# An antibody Fv against ribosome-binding factor A

The target is ribosome-binding factor A from Chloroflexota, possibly a single domain of it: MSKIRQERTAEQIQFILSELFLREVSDPRLIGITVTQVLIDRELQHANIYVNALGDEEREEEVMAGLASATGFLRGQIAQRLDLRSAPVVRFHWDPRLRYAEEVNDLLDSLEIPPATDDAPPADVVDAAGE

The starting binder is an antibody Fv: VH: QVQLQQSDAELVKPGASVKISCKASGYTFTNNIMHWVKQKPEQGLEWIGYIELSNGNTKYNEKFKGKATLTADKSSSTAYMQLNSLTSEDSAVYFCKMEGPDYWGQGTTLTVSS VL: DIVMTQSQKFMSTSLGNRVSVTCKASQNIISDLAWFQQKPGQSPKTLIYSAKYRQSGVPDRFTGSGSGTDFTLTINNVQSEDLAEYFCQQDFSLPYTFGGGTKLEIK

This is the structural model for those sequences.
Amino acid sequence: MSKIRQERTAEQIQFILSELFLREVSDPRLIGITVTQVLIDRELQHANIYVNALGDEEREEEVMAGLASATGFLRGQIAQRLDLRSAPVVRFHWDPRLRYAEEVNDLLDSLEIPPATDDAPPADVVDAAGE
Amino acid sequence: QVQLQQSDAELVKPGASVKISCKASGYTFTNNIMHWVKQKPEQGLEWIGYIELSNGNTKYNEKFKGKATLTADKSSSTAYMQLNSLTSEDSAVYFCKMEGPDYWGQGTTLTVSS
Amino acid sequence: DIVMTQSQKFMSTSLGNRVSVTCKASQNIISDLAWFQQKPGQSPKTLIYSAKYRQSGVPDRFTGSGSGTDFTLTINNVQSEDLAEYFCQQDFSLPYTFGGGTKLEIK
Repeated sequence: MSKIRQERTAEQIQFILSELFLREVSDPRLIGITVTQVLIDRELQHANIYVNALGDEEREEEVMAGLASATGFLRGQIAQRLDLRSAPVVRFHWDPRLRYAEEVNDLLDSLEIPPATDDAPPADVVDAAGE
Repeated sequence: QVQLQQSDAELVKPGASVKISCKASGYTFTNNIMHWVKQKPEQGLEWIGYIELSNGNTKYNEKFKGKATLTADKSSSTAYMQLNSLTSEDSAVYFCKMEGPDYWGQGTTLTVSS
Repeated sequence: DIVMTQSQKFMSTSLGNRVSVTCKASQNIISDLAWFQQKPGQSPKTLIYSAKYRQSGVPDRFTGSGSGTDFTLTINNVQSEDLAEYFCQQDFSLPYTFGGGTKLEIK
């Protein structure tokens, strides 16, 4: 029962924050950020909110400073939209998952790939046509 | 910029009560959380509790339930901590601290002496 | 309650050196940890929030690191004004708790 309530509350918070960042928040430090995960404790006391900036890891410090400045507003909006007398205390975290995917892609791009000799018509095609 | 101004130092007798104030300026008082912290040289820092400034809801460290009562007045942008049944163990510096942005008051020294 | 342990109560160093103040949590607190500086006769000042982010106005020579249970505040190029006591605090779970503090002396 409480685990289901935790998960539902976390999903609601993630939806609310995504809408707020898209429509309501004007702080330029918070433009283009994504809420990647919300984890809430069993007592619904603390919500740990994970964010990133799509394709721009250099924005980490500015985004986290903007979130710190906006914490009260965001918590108030969560409480209002969930019709709660008191929302969980929010804690923001930078989620490196998007950075990790880019690091893997960068590694793949850094590998030397042999020249594309496979683009030439292969002799195998002629041989296969013979049989 | 945020400033938290606490009330002046207090010298009180055992058994009395005291009410320490913390006035916020330069920031929207509502939608924030005000923490209170006790500091004694030999015991370090202890979190007393917090109050949600929008609705008055409180959470207390169990050690301070019955000792501390937190309230807030939105119209004056002021949070209060009342300490009851004072003993020498309550002699300390008390700080208010606003959560995000993270600002501290200057502290209020309480001396409980016979 | 989550116990926050700062095993070094006192540290002494020279100007320009690097020092590291450690803090251990009795359980996983993710990155919900702050570092404070308190100079004699003053209120605490937040240096680092969420384990690694500098509060506005804090010099670059202060860096925070760690997650889970082991956290470090590193002060590079120590200056005379860094004479202070340094505390960690977890804000992961109620009641919020502080480390015992580390007093830094500058020779």

Antibody residues carry the prefix H: for the heavy chain or L: for the light chain, and are numbered sequentially along each. Residues without a prefix belong to the target. All structures and outcomes here come from computational prediction, not from experiment.

The site spans a helical stretch from Glu60 to Gly76, strands bearing His46, Val89, Arg91 and His93, and the loop residues Gln45, Arg85 and Ser86. In the starting model, CDR-H2 reaches the loops and Arg75, while CDR-L2 lies against Glu60 and Met64. CDR-L1 and CDR-L3 meet the strands, where Arg91 forms salt bridges with H:Glu99 and L:Asp91.

Each mutant is made from, and compared with, the parent sequence, meaning the best design up to that point.

## 1. H:Glu52Tyr

With H:Glu52Tyr in CDR-H2, the modelled interaction gets far weaker. The glutamate packs against Arg75, forms a salt bridge with it and hydrogen-bonds to Ser86. Tyrosine is bulkier and neutral, so it probably cannot fill the same role beside the arginine. The mutant has no reliable placement on the target, leaving its contacts unknown. The glutamate stays.

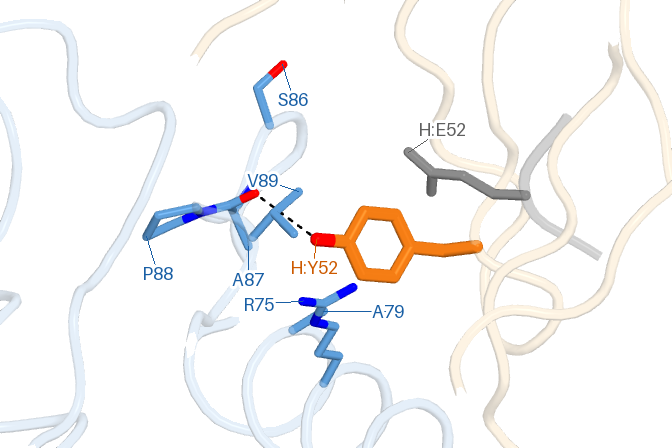
H:Glu52Tyr near Arg75, Ser86 and Val89, with the old side chain in gray, the new one in orange and target residues in blue. Throughout, dashed lines are the polar contacts of just the one model drawn; the discussion ignores those that don't recur across predictions.

## 2. L:Ser50Thr

The CDR-L2 mutant L:Ser50Thr scores above the parent sequence. Serine only grazes Phe92, whereas threonine lightly touches both Phe92 and His93. The added methyl group may fill a little space beside the strand while the hydroxyl is preserved, although such faint contacts explain the gain only in part. The mutation is carried forward.

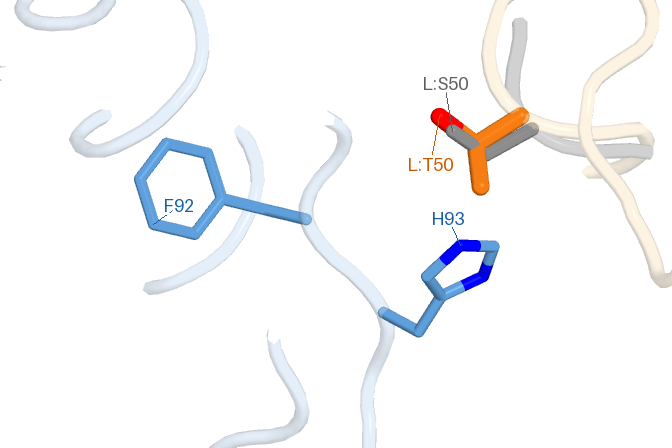
L:Ser50Thr beside Phe92 and His93.

## 3. L:Tyr49Val

L:Tyr49Val, in the framework just before CDR-L2, scores far below the parent sequence. The tyrosine packs against Met64 and Ala68 and hydrogen-bonds to the backbone of Met64 and Ala65. With valine, the prediction yields no dependable complex. A short, branched side chain presumably cannot cover the helix surface as the ring does, and tyrosine is retained.

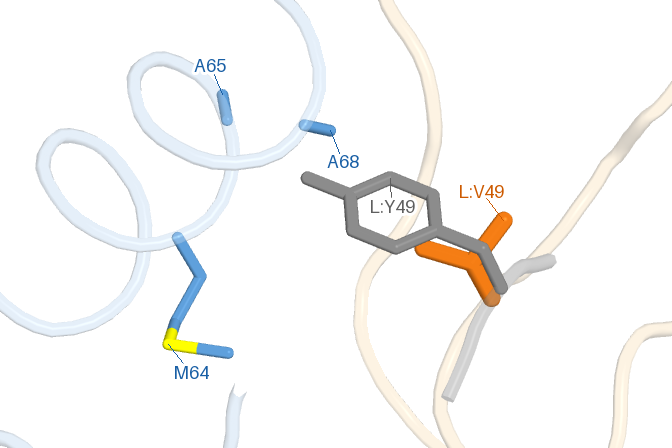
L:Tyr49Val with Met64, Ala65 and Ala68.

## 4. H:Ile33Leu

The modelled interaction gets stronger with H:Ile33Leu in CDR-H1. Isoleucine rests against Arg75, while leucine rests against Val89. The two isomers differ in where they branch, and the shape of leucine seems to bring it to a wholly nonpolar partner, a natural match for a hydrocarbon side chain. H:Leu33 joins L:Thr50 in the parent sequence.

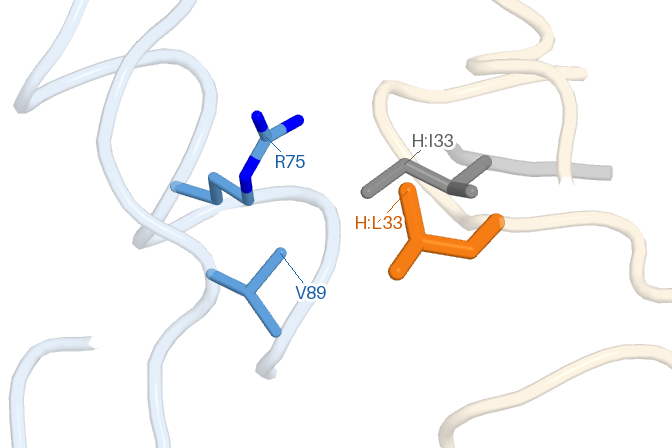
H:Ile33Leu with Arg75 and Val89.

## 5. L:Tyr49Phe

L:Tyr49Phe, at the framework position facing the helix, scores about level with the parent sequence. Removing the hydroxyl removes the hydrogen bonds to the backbone of Met64 and Ala65, but the ring still packs against Met64 and Ala68. Taken with the valine mutant, this suggests that the ring supplies most of the residue's value. With no gain from the change, tyrosine remains.

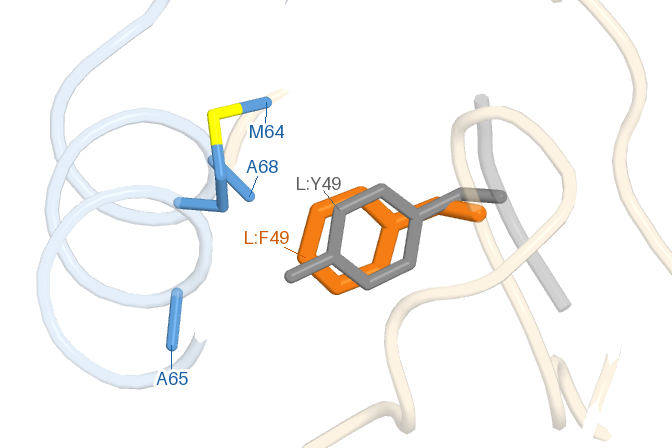
L:Tyr49Phe with Met64, Ala65 and Ala68.

## 6. L:Tyr96Phe

In CDR-L3, L:Tyr96Phe makes the modelled interaction much weaker. Tyrosine hydrogen-bonds to His46 and Arg91 and packs against His46. Phenylalanine loses these contacts and lies against Val89 instead.

The change spreads across the interface. H:Leu33 shifts from Val89 to Arg75, and both H:Tyr50 and H:Lys59 lose their hydrogen bonds to Gln45, although the backbone of L:Leu94 gains one to His46. This hydroxyl, unlike that of L:Tyr49, appears to organize a wider polar network. The mutation is discarded.

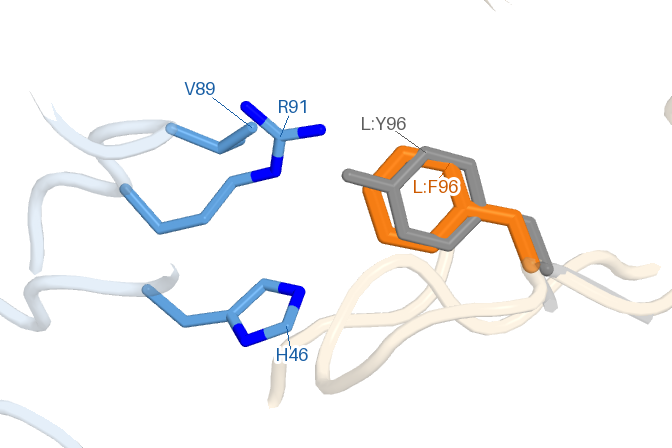
L:Tyr96Phe among His46, Val89 and Arg91.

## 7. H:Asn55Leu

H:Asn55Leu in CDR-H2 leaves the modelled interaction essentially unchanged. Asparagine hydrogen-bonds to the backbone of Arg85, whereas leucine merely brushes Ala79. Elsewhere, H:Thr30 gains packing against Gly72 and Phe73, and H:Asn31 trades its packing on Gly76 for a hydrogen bond between its backbone and that of Gly72. L:Tyr96 loses its bond to Arg91. The gains and losses may roughly cancel, and the parent sequence keeps asparagine.

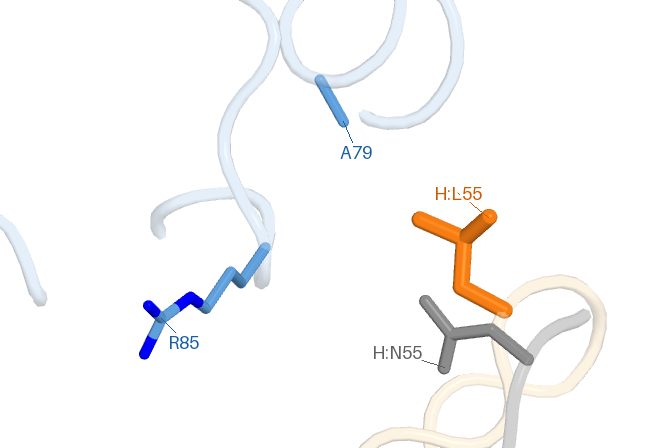
H:Asn55Leu near Ala79 and Arg85.

## 8. L:Ser31Trp

Introducing L:Ser31Trp into CDR-L1 gives a mutant that scores far below the parent sequence. Serine makes only a glancing contact with His93, while tryptophan packs against both His93 and the target's Tyr50. However, the neighbouring L:Asp32 loses its packing on Arg91 and its hydrogen bond to His93, and H:Asn31 leaves Gly76. The large indole seems to win its contacts by displacing more useful ones. Serine is kept.

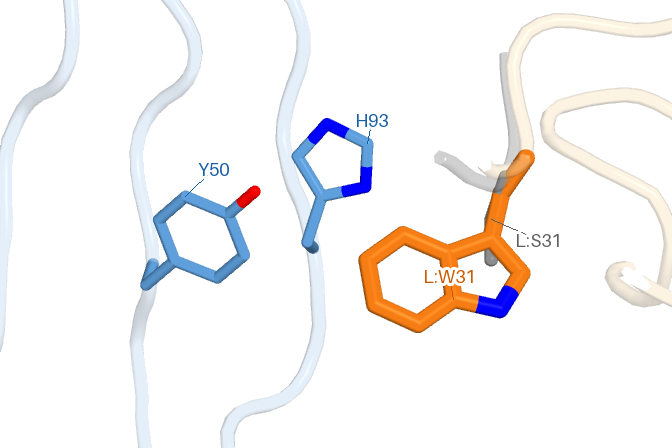
L:Ser31Trp beside the target's Tyr50 and His93.

## 9. L:Thr50Ile

The modelled interaction weakens sharply with L:Thr50Ile in CDR-L2. Threonine lightly touches Phe92 and His93. Isoleucine packs more fully against Phe92, but L:Tyr96 loses its hydrogen bond to Arg91. Across serine, threonine and isoleucine, the position appears to accept one added methyl group but not a larger, entirely nonpolar side chain. These mutants do not separate the effect of size from that of losing the hydroxyl. Threonine stays in place.

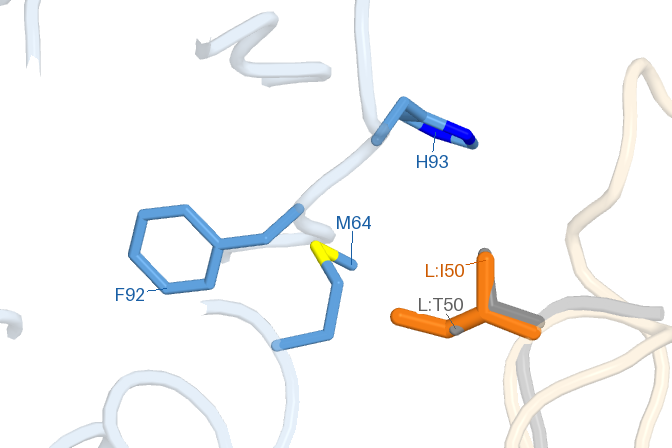
L:Thr50Ile with Met64, Phe92 and His93.

## 10. L:Asp32Trp

L:Asp32Trp in CDR-L1 also scores far below the parent sequence. Aspartate packs against Arg91 and hydrogen-bonds to His93, and with tryptophan in its place the Fv finds no well-defined position on the target. A likely reason is that the indole is too large for a spot where a compact polar group meets the strand. The mutation is not adopted.

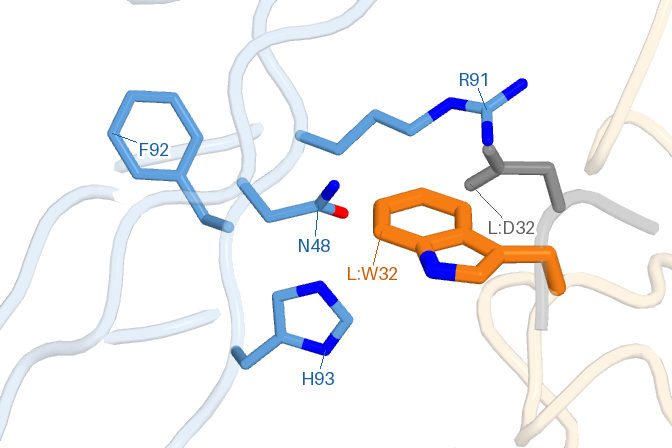
L:Asp32Trp near Asn48, Arg91, Phe92 and His93.

## 11. L:Ser31Leu

With L:Ser31Leu in CDR-L1, the modelled interaction gets weaker, though less so than with tryptophan. Both serine and leucine just skim His93, so the contacts do not account for the decline. Since both larger, hydrophobic replacements fare worse, a small polar residue may simply suit this position better. The parent sequence retains serine.

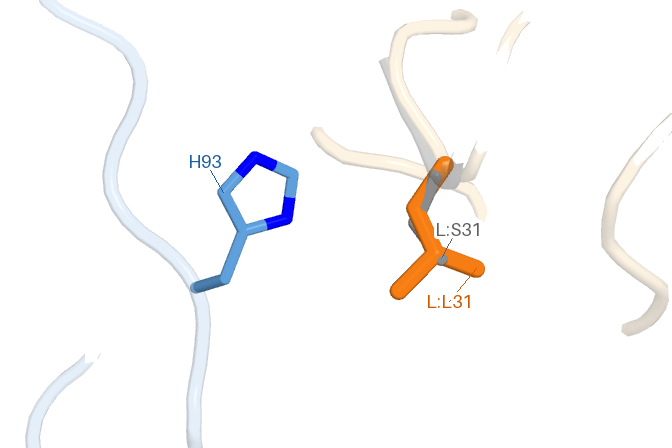
L:Ser31Leu beside His93.

## 12. L:Tyr96Val

The CDR-L3 mutant L:Tyr96Val falls far below the parent sequence. Valine has neither the ring that packs against His46 nor the hydroxyl that bonds to His46 and Arg91, and the model cannot place the mutant with any certainty. Together with the phenylalanine result, this implies that the site needs a polar group at the full reach of tyrosine, which is retained.

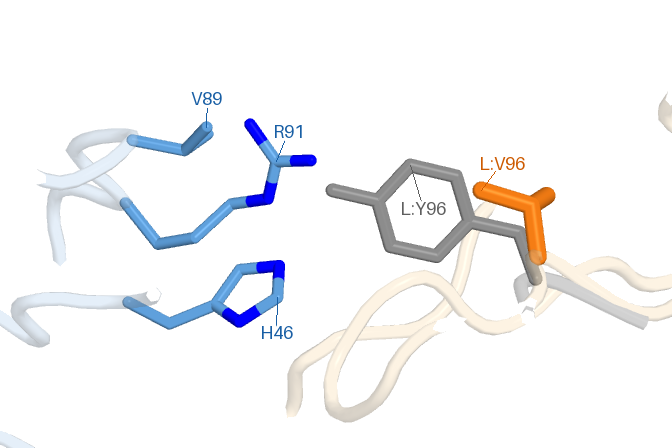
L:Tyr96Val, laid onto the pose of the earlier design, with His46, Val89 and Arg91.

## 13. L:Tyr49Met

L:Tyr49Met in the framework greatly weakens the modelled interaction. The packing on Met64 and Ala68 and the hydrogen bonds to the helix backbone disappear, and methionine makes no consistent contact with the target. In the heavy chain, H:Tyr50 and H:Lys59 lose their bonds to Gln45, though H:Lys59 now packs against it, and H:Asn55 loses its bond to the Arg85 backbone.

Of the three replacements, only phenylalanine holds level. A flat, rigid ring therefore seems to matter more than hydrophobicity alone, perhaps because it steadies the whole Fv against the helix. Tyrosine stays.

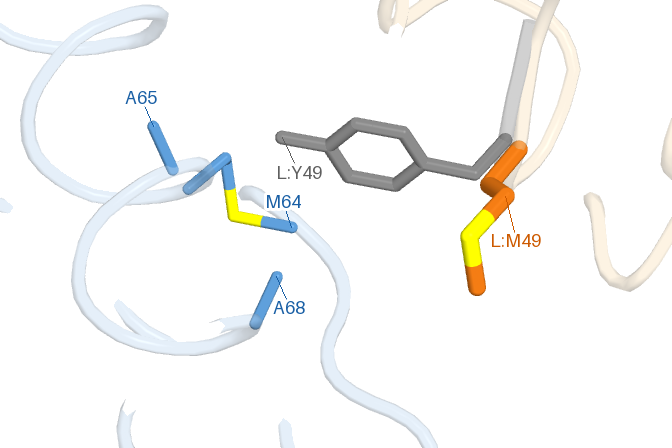
L:Tyr49Met with Met64, Ala65 and Ala68.

## 14. L:Arg54Ala

L:Arg54Ala in CDR-L2 scores about the same as the parent sequence. Arginine forms a salt bridge with Glu61, while alanine has no lasting contact with the target. Elsewhere, H:Lys59 gains packing against Gln45. The salt bridge apparently contributes little, as is common for ion pairs that compete with water at a protein surface. The mutation is not carried forward.

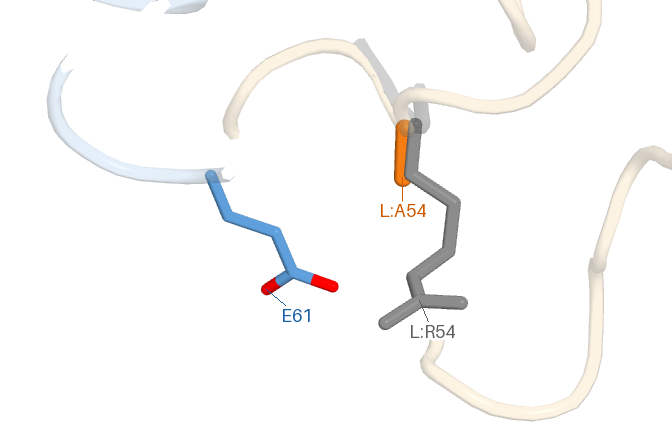
L:Arg54Ala near Glu61.

## 15. H:Gly100Phe

Placing H:Gly100Phe in CDR-H3 makes the modelled interaction far weaker. Glycine sits within light touch of Ala68, Ser69 and Thr71. Phenylalanine packs against Thr71, but L:Tyr49 loses its hydrogen bond to the Ala65 backbone, and H:Asn55 loses its bond to the Arg85 backbone. The ring may wedge the loop away from the helix, or the loop may need a backbone shape that glycine adopts more easily. Glycine is kept.

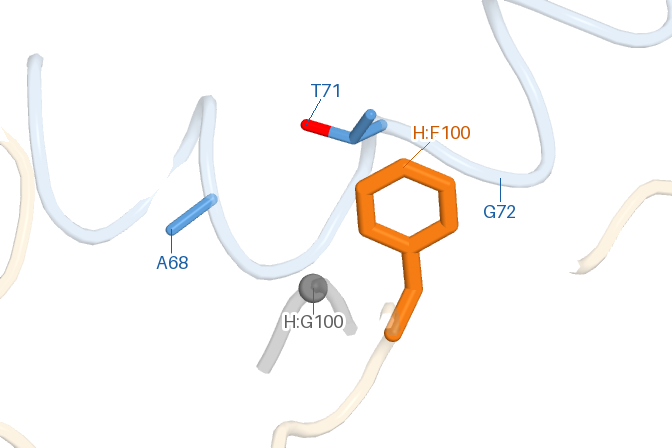
H:Gly100Phe with Ala68, Thr71 and Gly72.

## 16. L:Asp32Asn

The CDR-L1 mutant L:Asp32Asn scores above the parent sequence. Asparagine preserves the packing on Arg91 and the hydrogen bond to His93, and adds a hydrogen bond to Asn48. L:Ile30 also gains packing against Asn48, while the backbone of L:Phe92 loses its bond to His46.

The amide is nearly the same size as the carboxylate but can donate hydrogen bonds as well as accept them, which plausibly lets it serve both partners. Compact size and polarity, both lost with tryptophan, appear to matter more here than negative charge. The mutation enters the parent sequence.

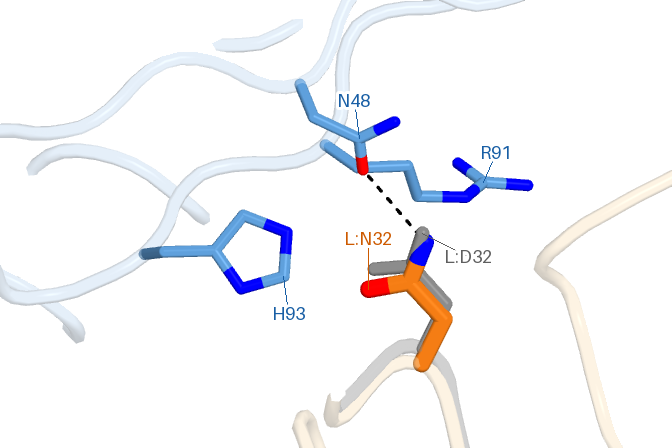
L:Asp32Asn with Asn48, Arg91 and His93.

## The resulting design

The best design combines H:Ile33Leu, L:Asp32Asn and L:Ser50Thr: VH: QVQLQQSDAELVKPGASVKISCKASGYTFTNNLMHWVKQKPEQGLEWIGYIELSNGNTKYNEKFKGKATLTADKSSSTAYMQLNSLTSEDSAVYFCKMEGPDYWGQGTTLTVSS VL: DIVMTQSQKFMSTSLGNRVSVTCKASQNIISNLAWFQQKPGQSPKTLIYTAKYRQSGVPDRFTGSGSGTDFTLTINNVQSEDLAEYFCQQDFSLPYTFGGGTKLEIK

It scores far above the starting Fv, and its interface is predicted with confidence.

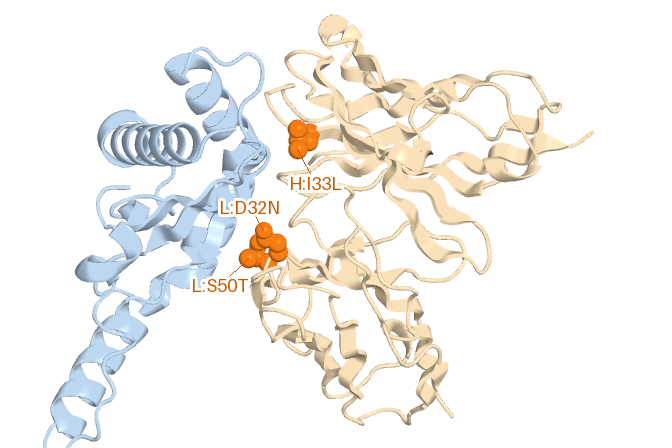
The whole final complex, with the target in pale blue, the binder in pale orange and the side chains that differ from the start as orange spheres.

## What this target wants from a binder

On the strands, the predictions favor a closely fitted polar network: tyrosine at L:96 for His46 and Arg91, and asparagine at L:32 for Asn48 and His93. H:Glu99 and L:Asp91 pair with Arg91 in both the starting and final models, though neither is tested by mutation. Nearby, the preferred residues are leucine at H:33 against Val89, threonine at L:50 and serine at L:31.

Along the helical stretch, the predictions favor an aromatic ring at L:49, with or without its hydroxyl, glycine at H:100, and glutamate at H:52 opposite Arg75. The side chains of H:Asn55 and L:Arg54 appear individually dispensable.

The changes to avoid are those that remove the ring at L:49, the hydroxyl at L:96 or the carboxylate at H:52, and those that put hydrophobic bulk at L:31, L:32, L:50 or H:100. Such bulk can add local packing while disturbing hydrogen bonds elsewhere. The predicted gains all come from small adjustments of shape or polarity.